Client: A glutamate on a helix of my target, Methanobacteriaceae phosphoribosylformylglycinamidine synthase subunit PurS, faces hydroxyl groups from my nanobody.

Target: MDYNVEVKTSLKRGMLNPEASTIEKALALLNFEVKDTKTINIIQFTISADNKEDALAQVDEMCQKLLCNPVIHDYEINISEE

Starting nanobody: ELQLVESGGGLVQAGGSLTVSCAASGFTFRSTAMGWSRQAPGKERELVAMISSTGYANYADTVEGRFTISRDNAKNTLYLQMNSLKPEDTAMYYCVARVLREDGDTISGTDYWGQGTQVTVSG

Structure prediction before any mutation:
Amino acid sequence: MDYNVEVKTSLKRGMLNPEASTIEKALALLNFEVKDTKTINIIQFTISADNKEDALAQVDEMCQKLLCNPVIHDYEINISEE
Amino acid sequence: ELQLVESGGGLVQAGGSLTVSCAASGFTFRSTAMGWSRQAPGKERELVAMISSTGYANYADTVEGRFTISRDNAKNTLYLQMNSLKPEDTAMYYCVARVLREDGDTISGTDYWGQGTQVTVSG
Repeated sequence: MDYNVEVKTSLKRGMLNPEASTIEKALALLNFEVKDTKTINIIQFTISADNKEDALAQVDEMCQKLLCNPVIHDYEINISEE
Repeated sequence: ELQLVESGGGLVQAGGSLTVSCAASGFTFRSTAMGWSRQAPGKERELVAMISSTGYANYADTVEGRFTISRDNAKNTLYLQMNSLKPEDTAMYYCVARVLREDGDTISGTDYWGQGTQVTVSG
């Protein structure tokens, strides 16, 4: 069965985020004041698996090995049957 | 019920080595990502290592090359081998289980911690 997968990754609370800091500084120069800026990466793909549990196990392993660093990132997984 | 019991902490001199362990029960250990977190006095808790169910490990920069996380799925036991210890490594060390939870269509990890084991590095 084919599954549609979405993985959202973001830095854990307390981790430095240079991209977010740069955006805040640039916005301040344009006279926009913001706070609590964060960035979220989204990766979407289709995977073939025997069932949803197998699909989830594969995607979680992808997160642990490649899609993020679980020591510094949080991630959320959405899986639906195609 | 989920239980994580750490042991093996103690006093060690700088440059020394120590292994801490975590006995786990109340969940399917072999399919669960595990890790170690630490908290020094007056500091925020930090995650220092994670290991996937299949044995793939990730480390914080502050411990990489010195610490090795491992697991024994037959004994439901997690290990952290700490080498080249520094006074800065002094902390309470917590076993972490990252249990995947489904909330609607979203699956995310929820971290559970044990009571901790104290590691003190003198020198």

Consultant: That is Glu61, numbering each chain sequentially rather than by an antibody scheme. The binder's CDR2 lies against that helix, while CDR3 reaches the target's Lys52 and a nearby strand. All structures and binding outcomes here are computational estimates, and none has been measured. Each trial makes swaps in the best design so far, the template, and is compared with it.

Client: What does Y56F do in CDR2?

Consultant: Predicted binding is about unchanged. The binder's Tyr56 rests against the target's Lys65, and phenylalanine keeps that contact while also reaching Gln64. The hydroxyl seems dispensable here, but the template stays as it is.

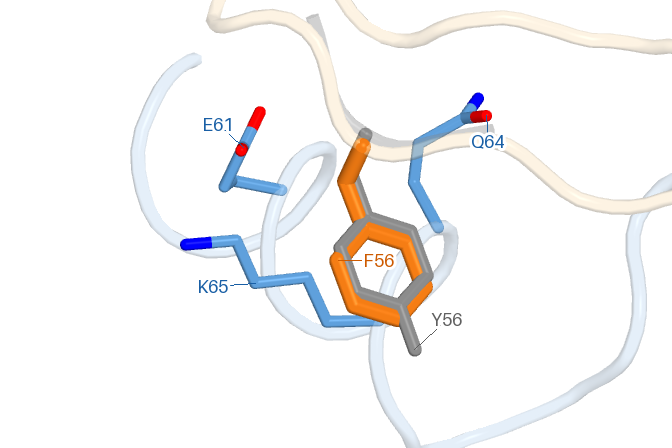
Y56F near target Glu61, Gln64 and Lys65, with the old side chain gray, the new one orange and target residues blue. The close-ups each come from a single predicted structure, whose polar contacts are dashed; the text follows the consensus of the predictions, so the two can differ.

Client: And S52R together with Y56F?

Consultant: That pair is computed to be strongly unfavorable. The binder's Ser52, in CDR2, hydrogen-bonds to the target's Glu61 and sits against Gln64. The variant cannot be placed reliably, so its contacts are unknown. Since Y56F alone is neutral, I suspect arginine is too large for the serine's space.

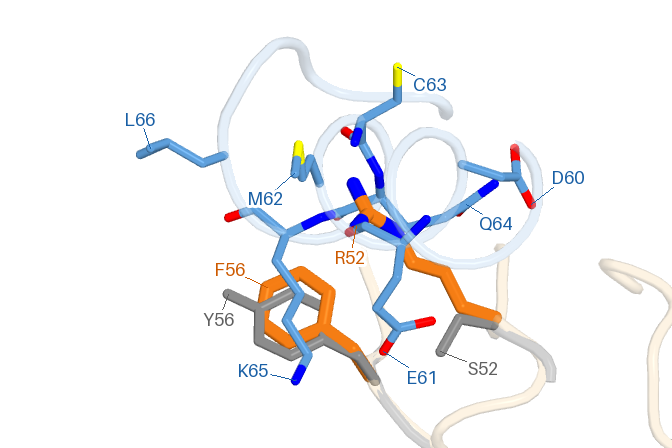
S52R and Y56F, laid onto the template's pose, beside target residues Asp60 through Leu66.

Client: How about S52T with Y56I?

Consultant: It is predicted to bind far worse, and no dependable pose emerges. Threonine keeps a hydroxyl but adds a methyl near the target's Glu61 and Gln64, while isoleucine replaces the flat ring against Lys65 with a branched chain. Either could be responsible.

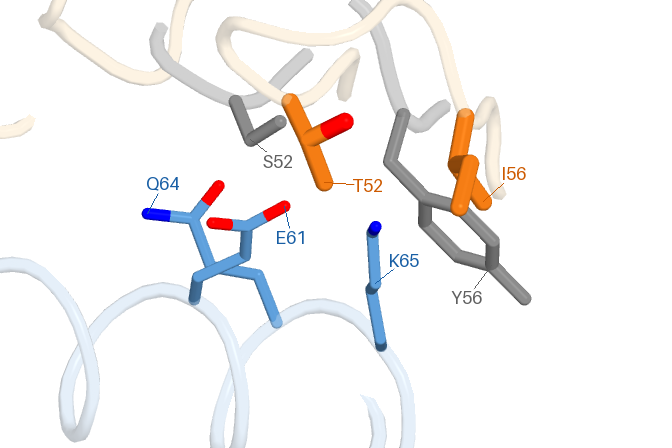
S52T and Y56I with target Glu61, Gln64 and Lys65.

Client: What happens with Y59F?

Consultant: The swap is computed to be neutral and is not kept. Either ring at this CDR2 position only grazes the target's Val71, so the hydroxyl probably contributes little to the interface.

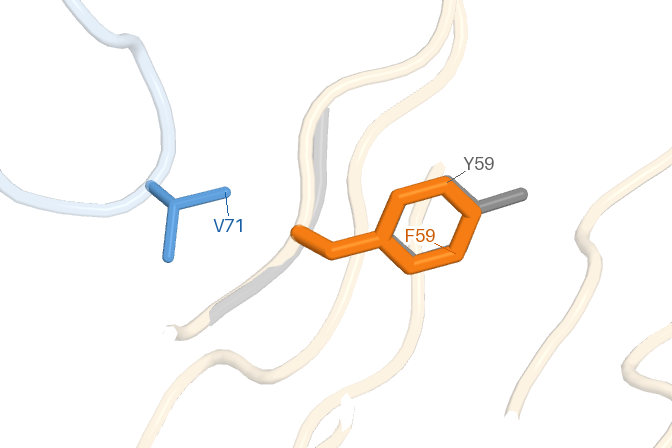
Y59F beside target Val71.

Client: In CDR3, what about E102Y?

Consultant: Predicted binding is much worse. The binder's Glu102 forms a salt bridge with the target's Lys52, which uncharged tyrosine cannot replace. The variant's placement is uncertain, but this lone swap suggests that the charge pair is an important anchor.

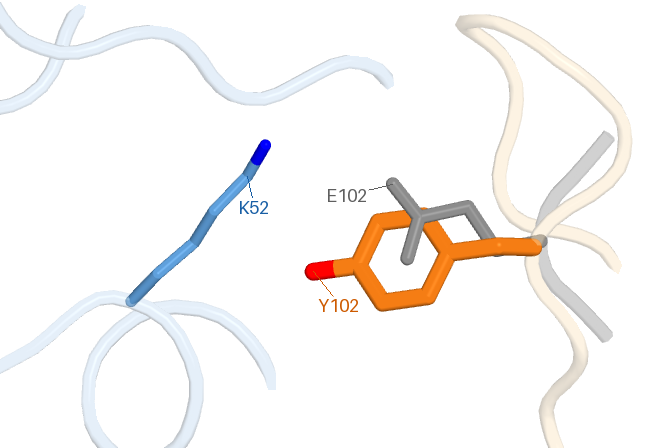
E102Y beside target Lys52.

Client: Suppose S52H, T54Y and I107H go in together.

Consultant: The combination is computed to be very unfavorable. In the template, Ser52 and Thr54 hydrogen-bond to the target's Glu61. Ile107, in CDR3, nestles against the target's Leu56 and Ile77, pairing backbones with the latter. Rings might crowd the glutamate, and polar histidine might suit the greasy patch poorly, but there is no trustworthy pose and no swap is isolated.

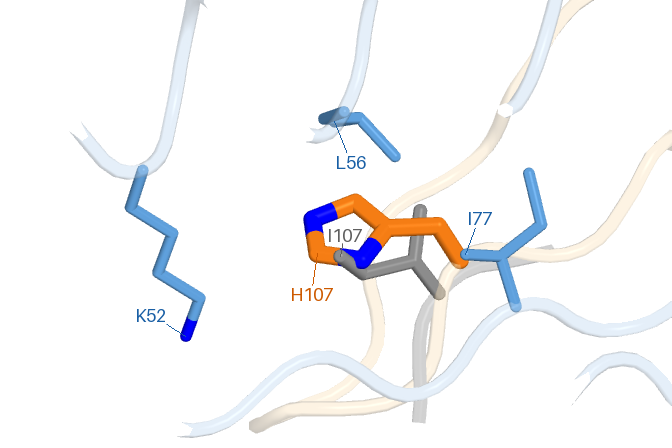
I107H among target Lys52, Leu56 and Ile77.

Client: What of Y56F plus S108R?

Consultant: Binding is predicted to stay level, so neither is retained. Phe56 again meets the target's Gln64 and Lys65. Ser108 in CDR3 only skims the target's Tyr75 and Glu76, whereas arginine lies against Glu76 and forms a salt bridge. The cost of desolvating and ordering that long side chain may cancel the gain.

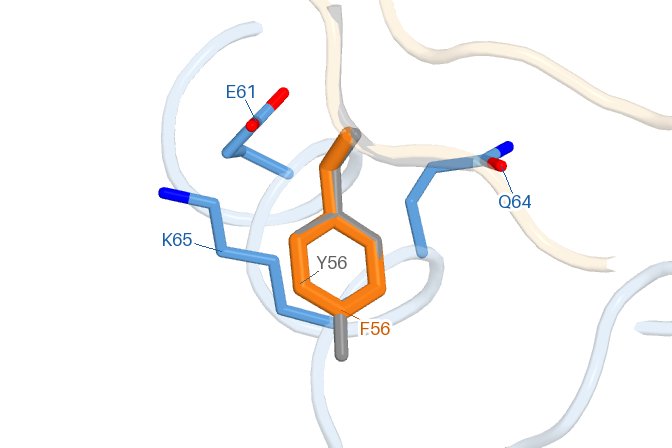
Y56F, from the pair with S108R, near target Glu61, Gln64 and Lys65.

Client: And Y56F plus D105N?

Consultant: There is no appreciable computed change, and the starting design remains the template. Phe56 behaves as before. Asp105 in CDR3 brushes the target's Ile77 and Asn78, and asparagine adds only a faint touch of Ile79, so this charge appears unnecessary.

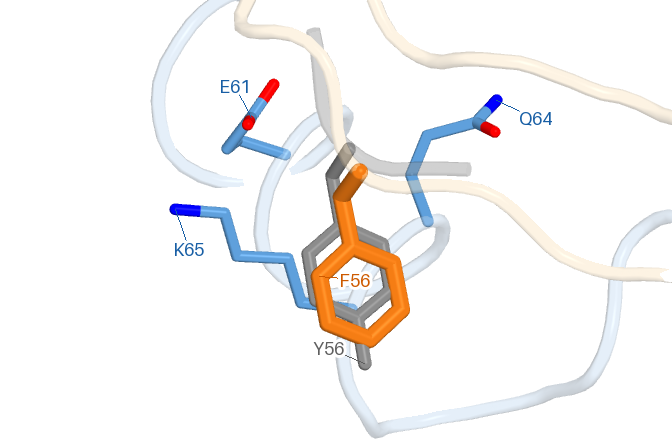
Y56F, from the pair with D105N, near target Glu61, Gln64 and Lys65.

Client: How do N58F and L100V fare?

Consultant: That variant is predicted to bind far worse. The binder's Asn58 hydrogen-bonds to the target's Gln64 backbone and leans on Pro70, while Leu100 in CDR3 covers the target's Leu56 and Asp60. Phenylalanine cannot make that hydrogen bond, and valine has less reach. Either loss could matter, though the new arrangement is too uncertain to read.

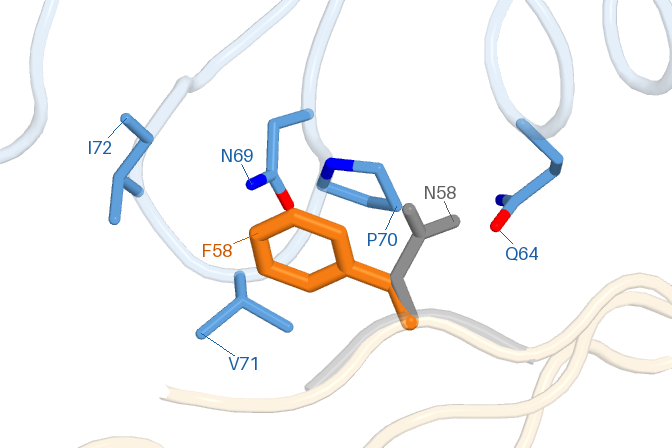
N58F, laid onto the template's pose, near target Gln64, Pro70 and Val71.

Client: What about S53K with Y56F?

Consultant: This pair is computed to be favorable, and both swaps enter the template. Ser53 in CDR2 hardly reaches the target's Glu61, but lysine forms a salt bridge with it and hydrogen-bonds to the Ala57 backbone. Phe56 keeps the contact with the target's Lys65. Because Y56F alone is neutral, the lysine probably supplies the gain by complementing an acidic surface.

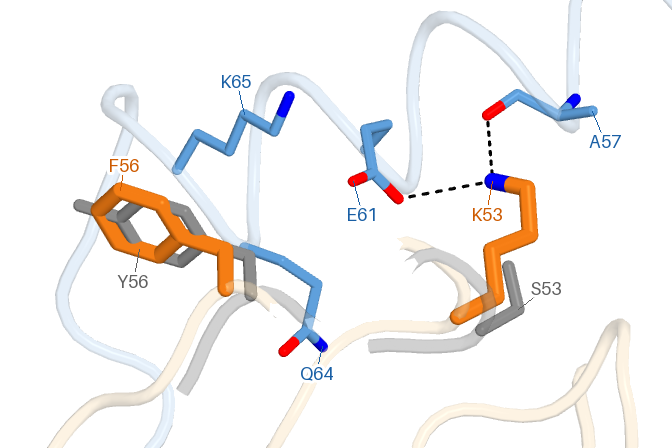
S53K and Y56F with target Ala57, Glu61, Gln64 and Lys65.

Client: From there, what do S31Y, F56Y and D111L do?

Consultant: The result is predicted to bind better and becomes the template. Ser31 in CDR1 has no stable contact, whereas tyrosine spreads across the target's Glu53, Asp54 and Ala57. The restored Tyr56 meets the target's Gln64 as well as Lys65. Position 111 in CDR3 makes no lasting contact either way, so contacts cannot explain any effect there.

The pose also shifts. The binder's Ala33, Leu47 and Met50 gain contact with the target's Asp60, Pro70 and Gln64, respectively. Meanwhile Met50 leaves target Val71, Ser52 stops resting against target Gln64, and Lys53 loses its bond to the target's backbone. The surface buried by Tyr31 is a plausible cause of the gain, but the swaps are not separated.

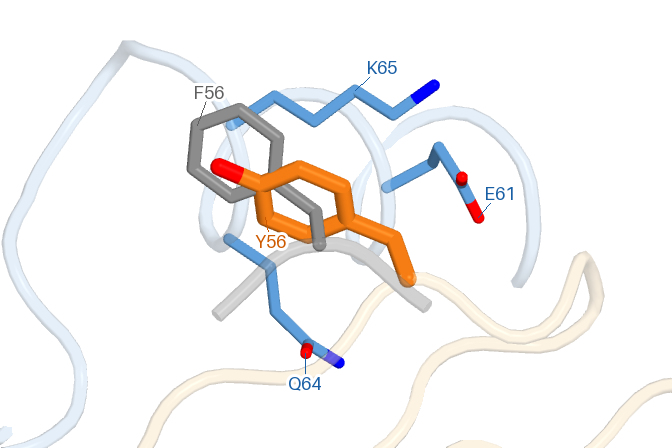
F56Y beside target Glu61, Gln64 and Lys65.

Client: What follows from Y31K with S108R?

Consultant: Computed binding is much worse, with no reliable placement. Lysine removes the ring covering the target's Glu53, Asp54 and Ala57, and arginine replaces a serine that only skirts the target's Leu56, Ile77 and Asn78. The earlier tolerance of S108R points toward losing Tyr31 as the cause, although arginine may fit differently in the shifted pose.

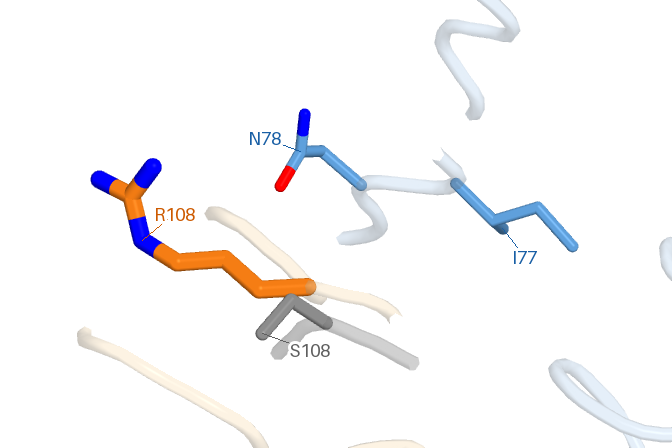
S108R, laid onto the template's pose, beside target Ile77 and Asn78.

Client: And A33S on its own?

Consultant: It is computed to be favorable and is carried forward. Ala33 in CDR1 sits against the target's Asp60. Serine keeps that contact and hydrogen-bonds to Asp60 and Gln64, which likely helps by giving those polar groups a partner with little added bulk. Elsewhere, the binder's Ser52 gains a backbone hydrogen bond to target Gln64, and Tyr31 loses touch with target Ala57.

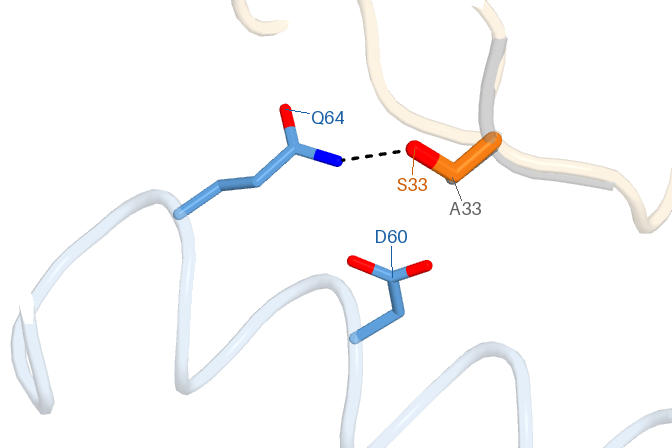
A33S with target Asp60 and Gln64.

Client: How does Y56E with E102R turn out?

Consultant: It is predicted to bind far worse, and in a different pose. Glutamate gives up the ring's contacts with the target's Gln64 and Lys65 and finds no steady partner. Arginine trades the salt bridge to the target's Lys52 for one to Glu53. That new charge pair apparently cannot make up for what is lost.

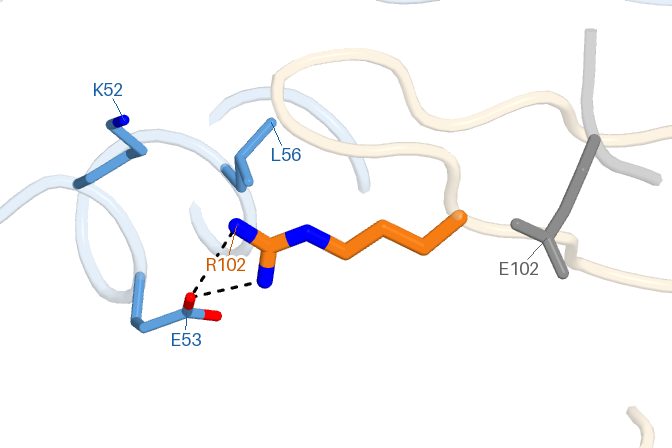
E102R near target Lys52, Glu53 and Leu56, with the old binder laid onto the new pose.

Client: What about Y56G and S108L?

Consultant: Together they are computed to be strongly unfavorable, leaving the pose unresolved. Glycine strips away the side chain lying against the target's Gln64 and Lys65 and may loosen CDR2. Leucine adds bulk where serine only lightly meets the target's Leu56, Ile77 and Asn78. Their shares are unknown, though every variant without a ring at binder position 56 fares badly.

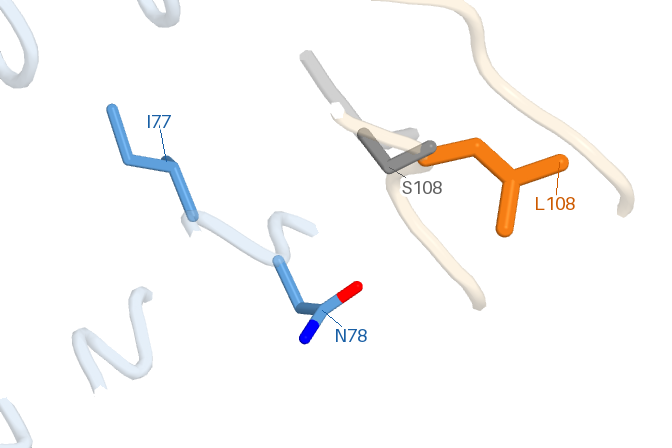
S108L, laid onto the template's pose, beside target Ile77 and Asn78.

Client: And S33G with K53S?

Consultant: This variant is predicted to bind better, and both swaps are kept. Glycine gives up the hydrogen bonds to the target's Asp60 and Gln64. Lys53, which by now forms a salt bridge with target Asp54 and rests on Ala57, becomes a serine that scarcely reaches the helix. The binder's Tyr31 regains target Ala57 and Met50 gains target Tyr75, while Leu47 loses target Pro70.

These contacts do not readily explain the gain. Smaller side chains may let the surfaces settle together, but S53K and A33S each appear in earlier improvements, so any benefit probably depends on the surrounding residues.

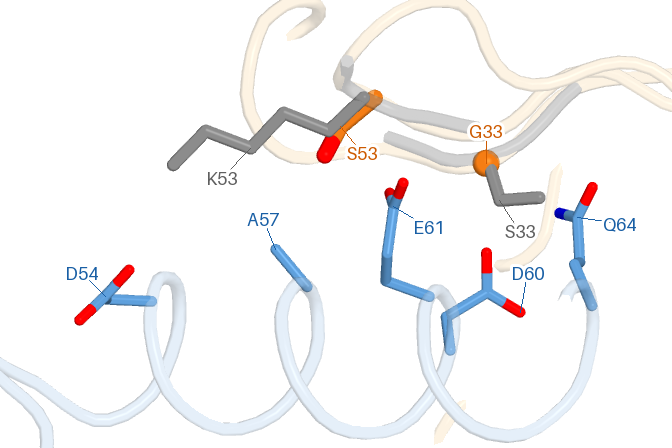
K53S and S33G with target Asp54, Ala57, Asp60, Glu61 and Gln64.

Client: Which design is best overall?

Consultant: That one, which is predicted to bind far better than the start and has a confidently modelled interface. Its net swaps are S31Y, A33G and D111L.

Final nanobody: ELQLVESGGGLVQAGGSLTVSCAASGFTFRYTGMGWSRQAPGKERELVAMISSTGYANYADTVEGRFTISRDNAKNTLYLQMNSLKPEDTAMYYCVARVLREDGDTISGTLYWGQGTQVTVSG

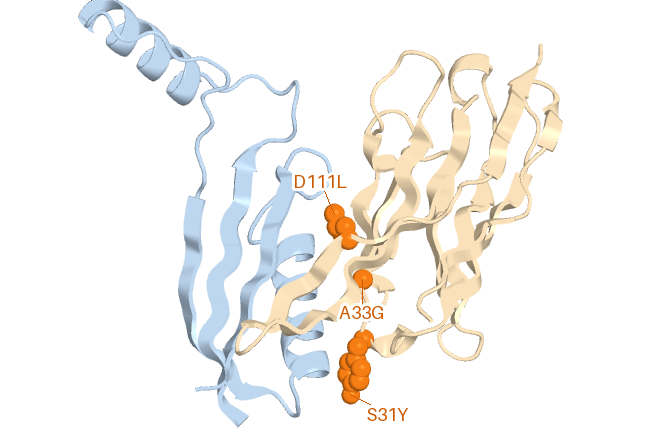
The whole final complex, with the target pale blue, the binder pale orange and side chains that differ from the start as orange spheres.

Client: So what does this target want from a binder?

Consultant: Along the helix, the predictions favor small hydroxyl side chains, Ser52 and Thr54, at the target's Glu61. They favor rings on either side: Tyr31 over the target's Glu53, Asp54 and Ala57, and tyrosine or phenylalanine at position 56 against its Gln64 and Lys65. The binder's Met50 and Asn58 meet the target around Gln64 and Pro70, while glycine at 33 with serine at 53 is the best pairing seen.

In CDR3, they favor an acidic Glu102 facing the target's Lys52, with hydrophobic Leu100 and Ile107 alongside. In the final model, the binder's Arg98 forms a salt bridge with target Asp60, and Ile107 and Gly109 pair backbones with target Ile79 and Ile77.

They argue against removing the negative charge at binder position 102. With less certainty, because those swaps come in combinations, they also disfavor enlarging 52, 54 or 58, shortening 100, making 107 polar, or losing the rings at 31 and 56.